# Swapping side chains in a nanobody against a DUF2007 protein

A phenylalanine, the only one in the chain shown, sits one place from the C-terminus of the target, a DUF2007 domain-containing protein from Cytophagales. The site considered here comprises the tail that carries it, a neighboring helical surface and a short loop.

Target sequence: MKGWAPVYKTDLLYRAEIVKAVLQDNDIAAVVVDKRDSNYQIGHYEVHVAADDVLKAIKLIQDDISFE

Starting nanobody (VHH) sequence: QVQLVESGGGLVQPGGSLRLSCAASGFTFRKYVMNWVRQPPGKGLEWVSGIIGKTSVKTYADSVEGRFTIIRDNDKKMVYLQMTSLKTEDTAVYYCAKDGGSSSSSGNIADALESEGQGTQVTVSS

Predicted complex (target, then binder):
């Protein structure tokens, strides 16, 4: 999408939804984009934000979320 | 050892309410995303809700949004799931799960989520 950039990638939809929720809680518009191959349902999901919010989003993901 | 003990399930009528509890031990509880997952009869695991340790930001599957509320208490190391407006399709065994941190290339949530408990049965029936 023009003016939007990916900030997170995962094979797991639920993780993408968690990331989107964190960003939205901090007033960053975010969408989950399904990048799976429609014929094989193989691939990944991405979370995209407006280009102006990319650096804030990356920092929030690094600081506030632990999946490990 | 990681230990997760679920309780609070039961039999309820459609439209009813239940609150599930999960007692956690054996890890730095406040660090991790905590999740509820469920297994409906004869089906695989389905993620229900998650809650961030640091900020307590809450997330829900579309099927439960607006009806279920996830809550954590870091001092007591407890996670709760407040369920309202229950439907027959909510019938399942519910598990509390710590996010294990590993990425899965298969998209299988069972690989990413760790549940050590027996789960708690929720049955929604007329």
């Amino acid at each position: 999408m023009k003016g939007w950039a990916p900030v997170y990638k995962t094979d797991l939809l639920y993780r993408a939804e968690i990331v989107k929720a964190v960003l939205q809680d901090n007033d960053i518009a975010a969408v989950v984009v399904d990048k799976r191959d429609s014929n094989y349902q193989i691939g990944h999901y991405e979370v995209h934000v407006a280009a102006d919010d990319v650096l804030k989003a990356i920092k929030l993901i690094q600081d506030d979320i632990s999946f490990e | 050892q990681v230990q997760l003990v679920e309780s609070g399930g039961g039999l309820v009528q459609p439209g009813g309410s239940l609150r599930l509890s999960c007692a956690a031990s054996g890890f730095t509880f406040r660090k991790y995303v905590m999740n509820w997952v469920r297994q409906p009869p004869g089906k695989g695991l389905e993620w229900v809700s998650g809650i961030i340790g640091k900020t307590s930001v809450k997330t829900y599957a579309d099927s439960v949004e607006g009806r279920f509320t996830i809550i954590r208490d870091n001092d007591k190391k407890m996670v709760y799931l407040q369920m309202t407006s229950l439907k027959t399709e909510d019938t399942a065994v519910y598990y509390c799960a710590k996010d294990g941190g590993s990425s899965s290339s298969s998209g299988n949530i069972a690989d990413a989520l760790e549940s050590e408990g027996q789960g708690t049965q929720v049955t929604v029936s007329s």

The structures and binding effects described here are all model predictions, and experiments might show something different. Numbering runs sequentially along each chain and follows no antibody scheme. Each mutant is compared with the reference, the best design so far. At first this is the starting nanobody, which has no reliable predicted position on the target.

Mutant 1. The swap is Ala112 to Gln, late in the binder's CDR3 loop, where the alanine has no assignable contacts. Computed binding goes down. The mutant cannot be placed with confidence either, so no contact explains the loss.

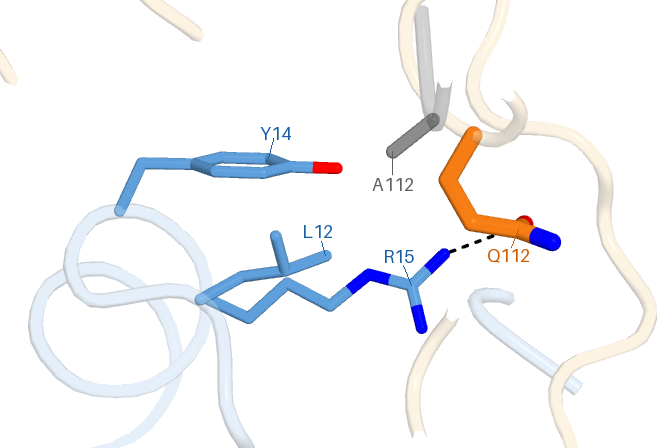
Ala112 to Gln is shown with the old side chain in gray, the new one in orange, and target Leu12, Tyr14 and Arg15 in blue. Throughout, dashed lines are the polar contacts of just the one model drawn; only those that persist from model to model count as bonds in the text.

Mutant 2. Ser102 to Thr adds a methyl group to a CDR3 residue with no established partner. The prediction is essentially unchanged. The pose stays uncertain, and the swap is dropped.

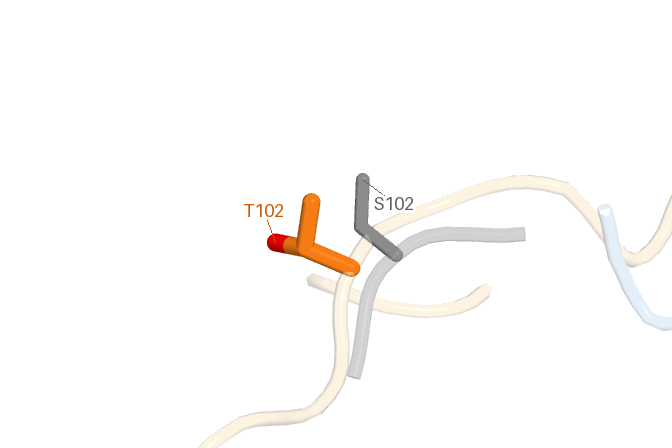
Ser102 to Thr is shown, with no target residue near enough to draw.

Mutant 3. Ser102 to Val makes the same position branched and nonpolar. The mutant scores about level with the reference and is not kept. Val102 hydrogen-bonds to target Arg15 through its backbone, a contact that does not call for valine in particular.

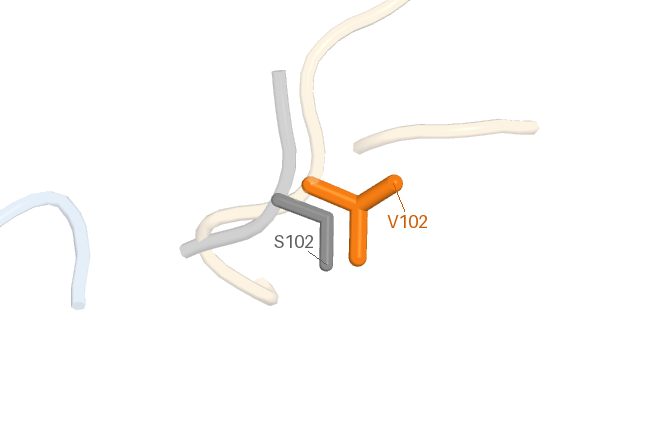
Ser102 to Val appears without target residues, none being close enough.

Mutant 4. Tyr32 to Phe removes the hydroxyl from a CDR1 residue whose contacts are undefined. Computed binding hardly moves. The nanobody still lacks a dependable pose, suggesting that the hydroxyl alone matters little.

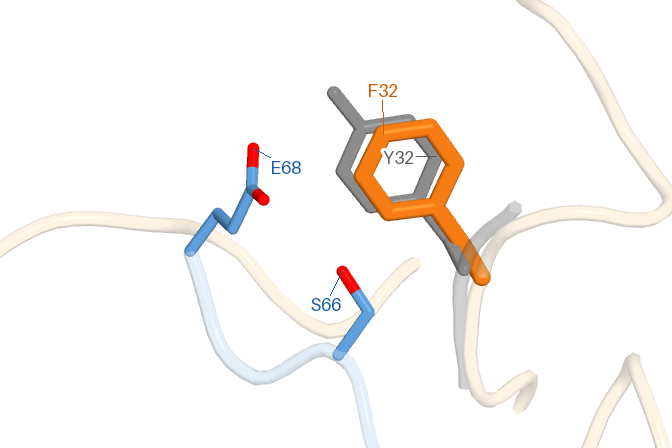
Tyr32 to Phe is shown beside target Ser66 and Glu68.

Mutant 5. Thr55 to Arg puts a long, positive side chain in CDR2, where the threonine has no settled contacts. The predicted effect is neutral. Arg55 lies against target Asp64 and forms a salt bridge with it, but the cost of taking both charges out of water may cancel the gain.

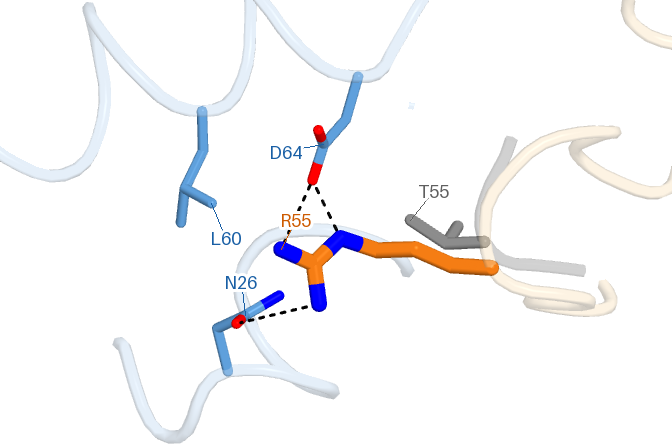
Thr55 to Arg is shown with target Asn26, Leu60 and Asp64.

Mutant 6. Tyr32 to Glu replaces the CDR1 ring, still without defined partners, with a flexible acid. Computed binding goes up, and this mutant becomes the reference. The nanobody now has a credible pose, with Glu32 brushing target Ser66 and Glu68. Since phenylalanine makes no difference here, the benefit probably comes from losing the ring or gaining a polar group suited to the target's tail.

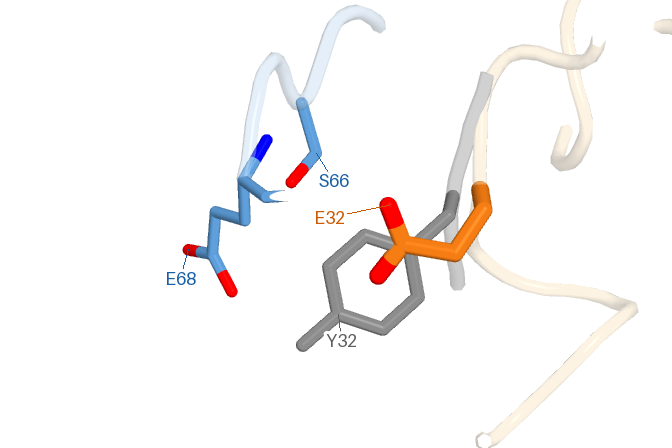
Tyr32 to Glu is shown beside target Ser66 and Glu68.

Mutant 7. Ile52 to Thr shrinks a CDR2 side chain that rests on target Ile18 and Val22. The calculation favors the swap, which joins Glu32 in the reference. Thr52 only grazes those residues and target Asp64. Elsewhere, binder Val33 gains a backbone-to-backbone hydrogen bond with target Ser66 and binder Thr59 settles against target Glu17, while binder Lys54 loses its bond to the backbone of target Asp63. The smaller residue apparently lets the nanobody seat itself differently, which can be worth more than local packing.

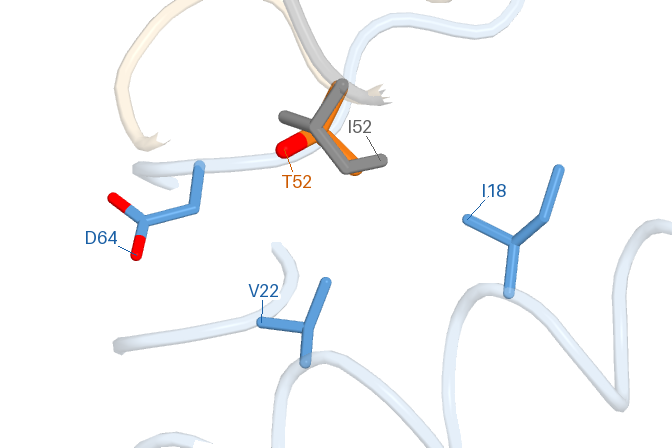
Ile52 to Thr is shown with target Ile18, Val22 and Asp64.

Mutant 8. Ser102 to Trp enlarges a residue whose backbone hydrogen-bonds to target Arg15. Predicted affinity decreases sharply. The indole lies against target Leu12 and Arg15, but binder Val33 loses its backbone bond with target Ser66. Accommodating the ring may pull the binder out of register with the tail. The smaller threonine and valine are neutral here, although in a design without a settled pose.

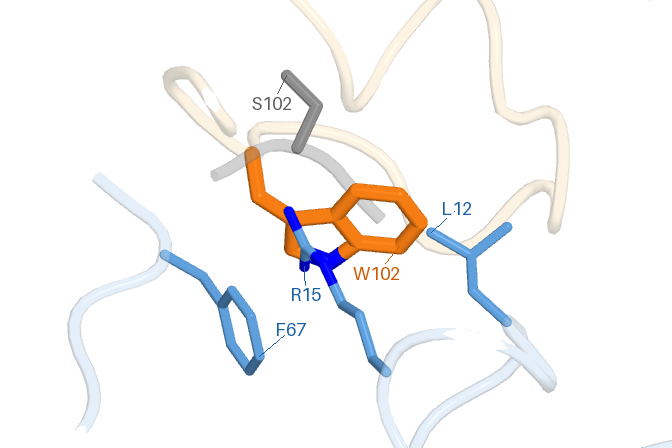
Ser102 to Trp is shown with target Leu12, Arg15 and Phe67.

Mutant 9. Val33 to Leu lengthens a CDR1 residue that presses on target Phe67 and pairs its backbone with that of target Ser66. The mutant scores far below the reference. Leu33 reaches target Ile18 as well as Phe67, but the backbone pairing disappears, as does the bond from binder Lys98 to the backbone of target Glu68. The extra carbon probably acts as a wedge between the chains.

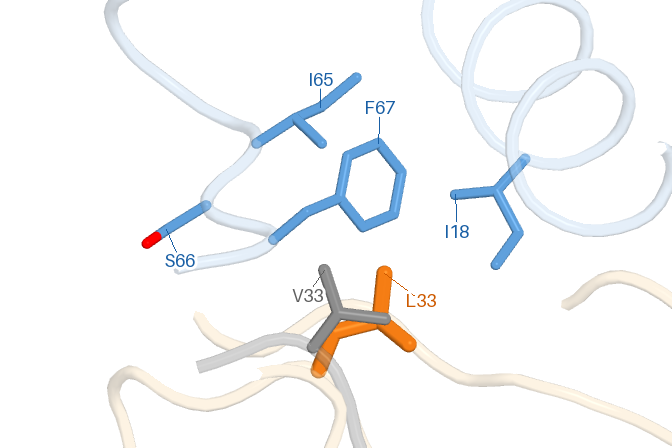
Val33 to Leu is shown among target Ile18, Ile65, Ser66 and Phe67.

Mutant 10. Ser104 to Tyr places a ring where a CDR3 serine nestles against target Leu12. The predicted effect is strongly negative. Tyr104 finds no lasting contact, and binder Ser102 loses its bond to target Arg15, although binder Gly101 gains a backbone pairing with target Phe67. The loop seems to rearrange because tyrosine cannot fit where serine does.

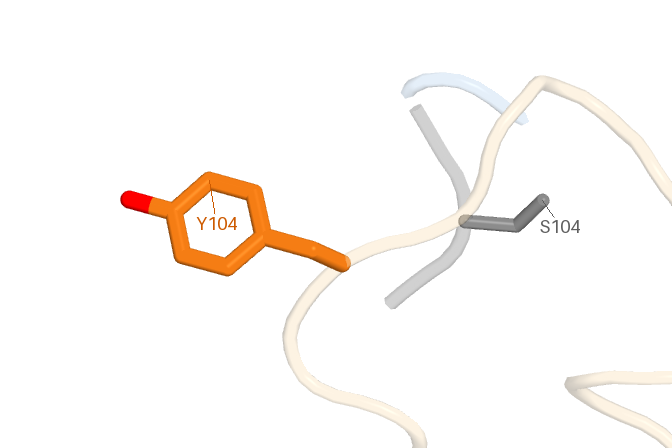
Ser104 to Tyr is shown with the old binder laid onto the new pose and no target residue close enough to draw.

Mutant 11. Gly107 to Arg adds a charged side chain at a CDR3 position that lightly touches target Asp11 and Leu12. Computed binding goes down steeply. Arg107 leans on Asp11 without forming a salt bridge, and binder Val33, Lys98 and Ser102 lose their hydrogen bonds to the target. Glycine's small size or backbone freedom may be needed to hold the loop in place.

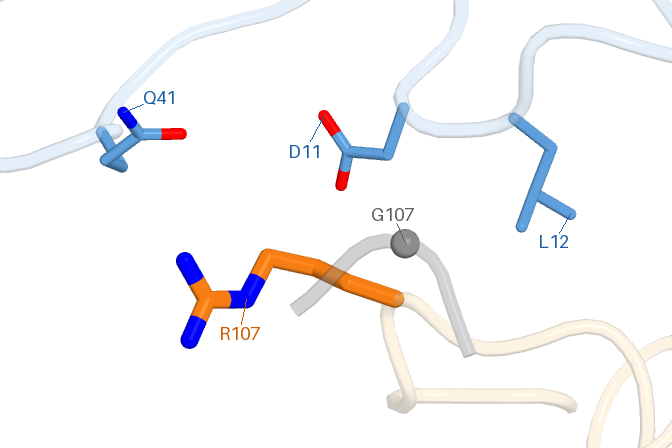
Gly107 to Arg is shown with target Asp11, Leu12 and Gln41.

Mutant 12. Thr55 to Arg is now made in the reference carrying Glu32 and Thr52, where Thr55 just reaches target Asp64. The calculation shows no clear preference, and threonine stays. Arg55 contacts Asp64 and forms salt bridges with it and with target Asp25. As before, desolvating and immobilizing a long charged chain may offset the attraction.

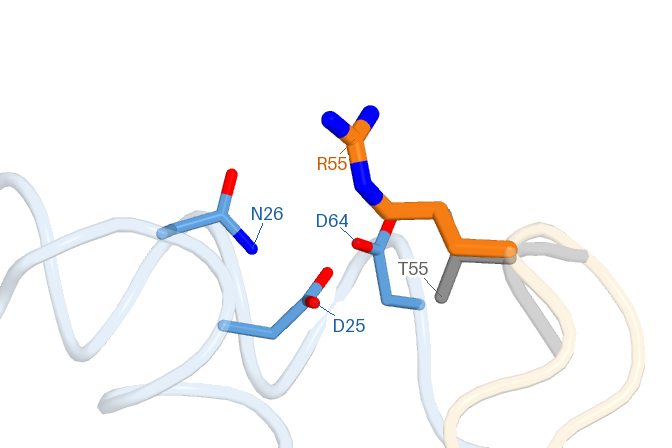
Thr55 to Arg is shown with target Asp25, Asn26 and Asp64.

Mutant 13. Gly100 to Ser adds a small polar side chain to a CDR3 residue in slight contact with target Glu68. Predicted affinity increases, and the swap is carried into the reference. Ser100 itself only skims target Phe67 and Glu68, but binder Glu32 gains a hydrogen bond to the Glu68 backbone. The benefit is probably indirect, with the less flexible serine steadying the loops around the tail.

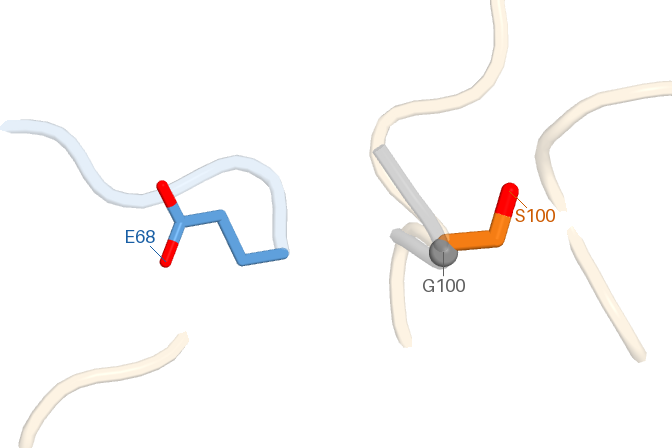
Gly100 to Ser is shown beside target Glu68.

Mutant 14. Gly101 to Met puts a long nonpolar chain on the next binder residue, which grazes target Arg15, Phe67 and Glu68. The calculation strongly disfavors it. Met101 packs against target Arg15, Ile18 and Ile65, and its backbone bonds to target Tyr8, while the backbones of binder Ser106 and Gly107 bond to target Asp11. However, binder Glu32 loses its bond to target Glu68, and binder Val33 lets go of target Ser66 and Phe67. Methionine appears to displace the tail, at a cost the new contacts do not repay.

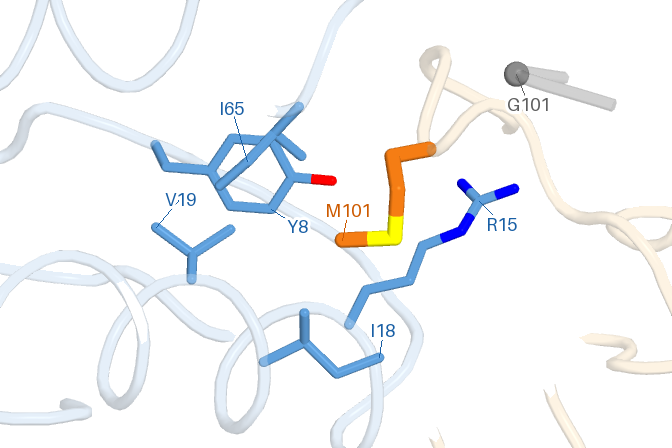
Gly101 to Met is shown with target Tyr8, Arg15, Ile18, Val19 and Ile65, the old binder laid onto the new pose.

Mutant 15. Thr52 to Trp brings a large ring to the CDR2 position that lightly contacts target Ile18, Val22 and Asp64. Computed binding falls a long way. The nanobody can no longer be placed reliably. With threonine ahead of isoleucine and tryptophan far behind threonine, limited room is the likely explanation.

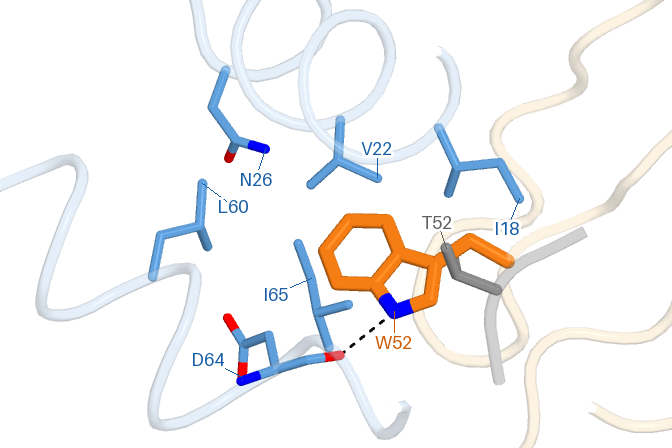
Thr52 to Trp is shown among target Ile18, Val22, Asn26, Leu60, Asp64 and Ile65.

Mutant 16. Glu32 to Tyr restores the starting residue where glutamate now hydrogen-bonds to target Ser66 and the backbone of target Glu68. The result is a large decrease in predicted affinity. Tyr32 lies against the same residues without those bonds. Binder Asp99 also loses its backbone pairing with Glu68, though binder Gly101 gains a pairing with target Phe67. This supports the inference that position 32 serves the tail better through hydrogen bonding than through aromatic packing.

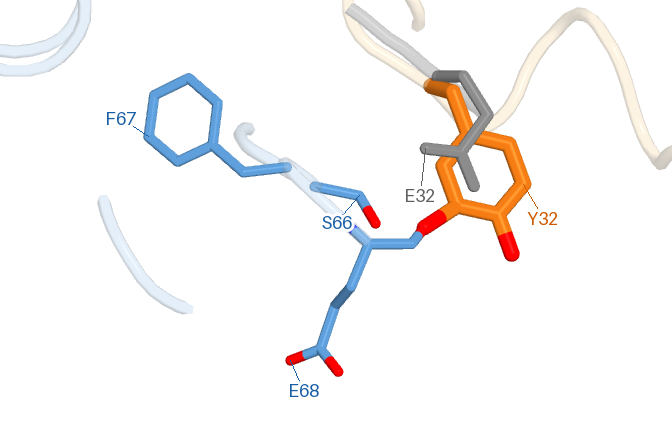
Glu32 to Tyr is shown with target Ser66, Phe67 and Glu68.

Mutant 17. Ser103 to Asn modestly enlarges a CDR3 residue at the fringe of target Asp11. The mutant scores about the same as the reference, which is retained. Asn103 makes no persistent contact, so this side chain probably contributes little.

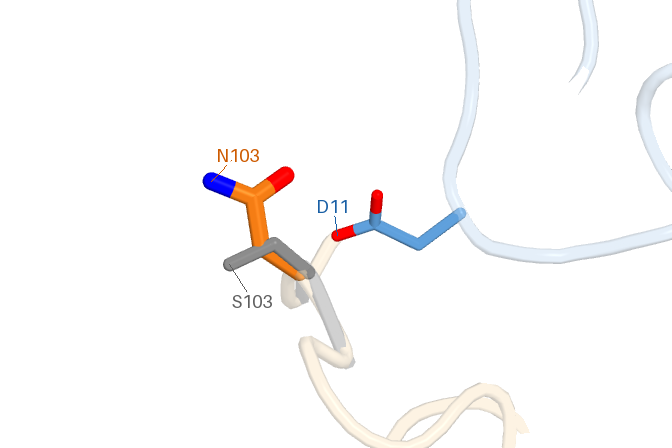
Ser103 to Asn is shown beside target Asp11.

Mutant 18. Asn108 to Trp puts an indole at a CDR3 position in glancing contact with target Leu12. The predicted effect is negative. Trp108 touches Leu12 just as lightly, so the contacts do not explain the decline.

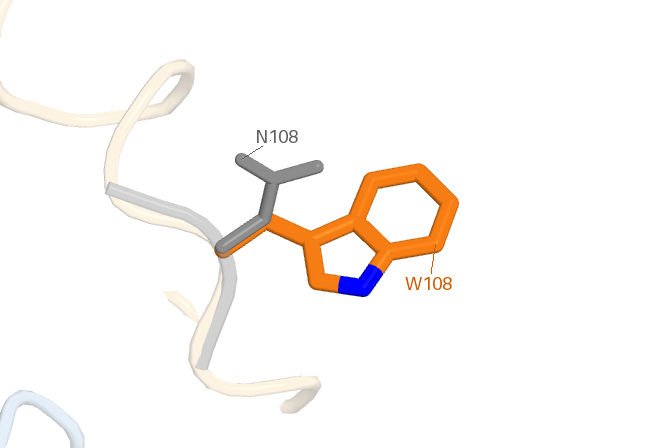
Asn108 to Trp is shown, with no target residue within drawing range.

The best design overall is mutant 13, which combines Tyr32 to Glu, Ile52 to Thr and Gly100 to Ser. Its computed binding is far above that of the starting nanobody, and its interface is predicted with confidence.

Final sequence: QVQLVESGGGLVQPGGSLRLSCAASGFTFRKEVMNWVRQPPGKGLEWVSGITGKTSVKTYADSVEGRFTIIRDNDKKMVYLQMTSLKTEDTAVYYCAKDSGSSSSSGNIADALESEGQGTQVTVSS

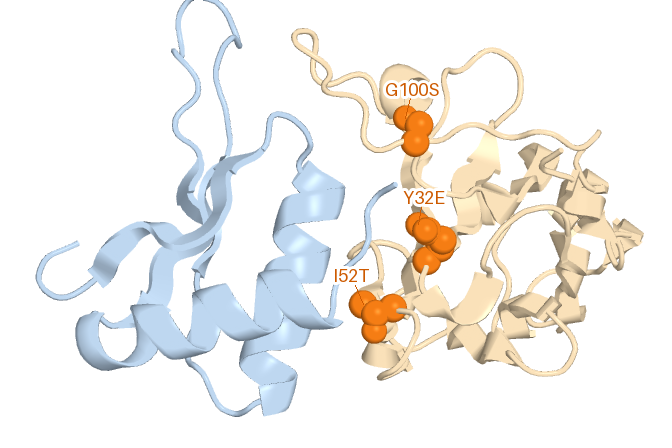
The whole final complex is shown with the target in pale blue, the binder in pale orange, and the side chains that differ from the start as orange spheres.

The predictions favor a binder that holds the target's tail through hydrogen bonds, largely to its backbone. Binder Glu32 bonds to target Ser66 and Glu68, binder Val33 pairs with Ser66 and rests on target Phe67, and binder Lys98 and Asp99 bond to the Glu68 backbone. Asp99 also links tail to helix, packing against target Phe67 and Tyr14, hydrogen-bonding to Tyr14 and forming a salt bridge with target Arg15.

Along the helix, binder Trp47, Ile109 and Leu113 gather around target Tyr14, while binder Val57 and Thr59 cover the face running from target Glu17 to Asp25. The backbones of binder Ser102 and Ser104 bond to target Arg15 and Asp11, respectively. The helix-packing residues, like binder Lys98 and Asp99, are never swapped, so their roles rest on the modelled structure alone.

Where alternatives are compared, the calculation prefers a binder with a hydrogen-bonding glutamate at 32, a compact valine at 33, a small threonine at 52 and serine at 100, with glycine or serine left at 101, 102, 104 and 107. Added salt bridges at 55 bring no predicted gain. The changes to avoid are an aromatic ring at 32 and extra bulk at 33, 52 or those small CDR3 positions, where new packing often comes at the expense of the modelled hydrogen bonds to the tail.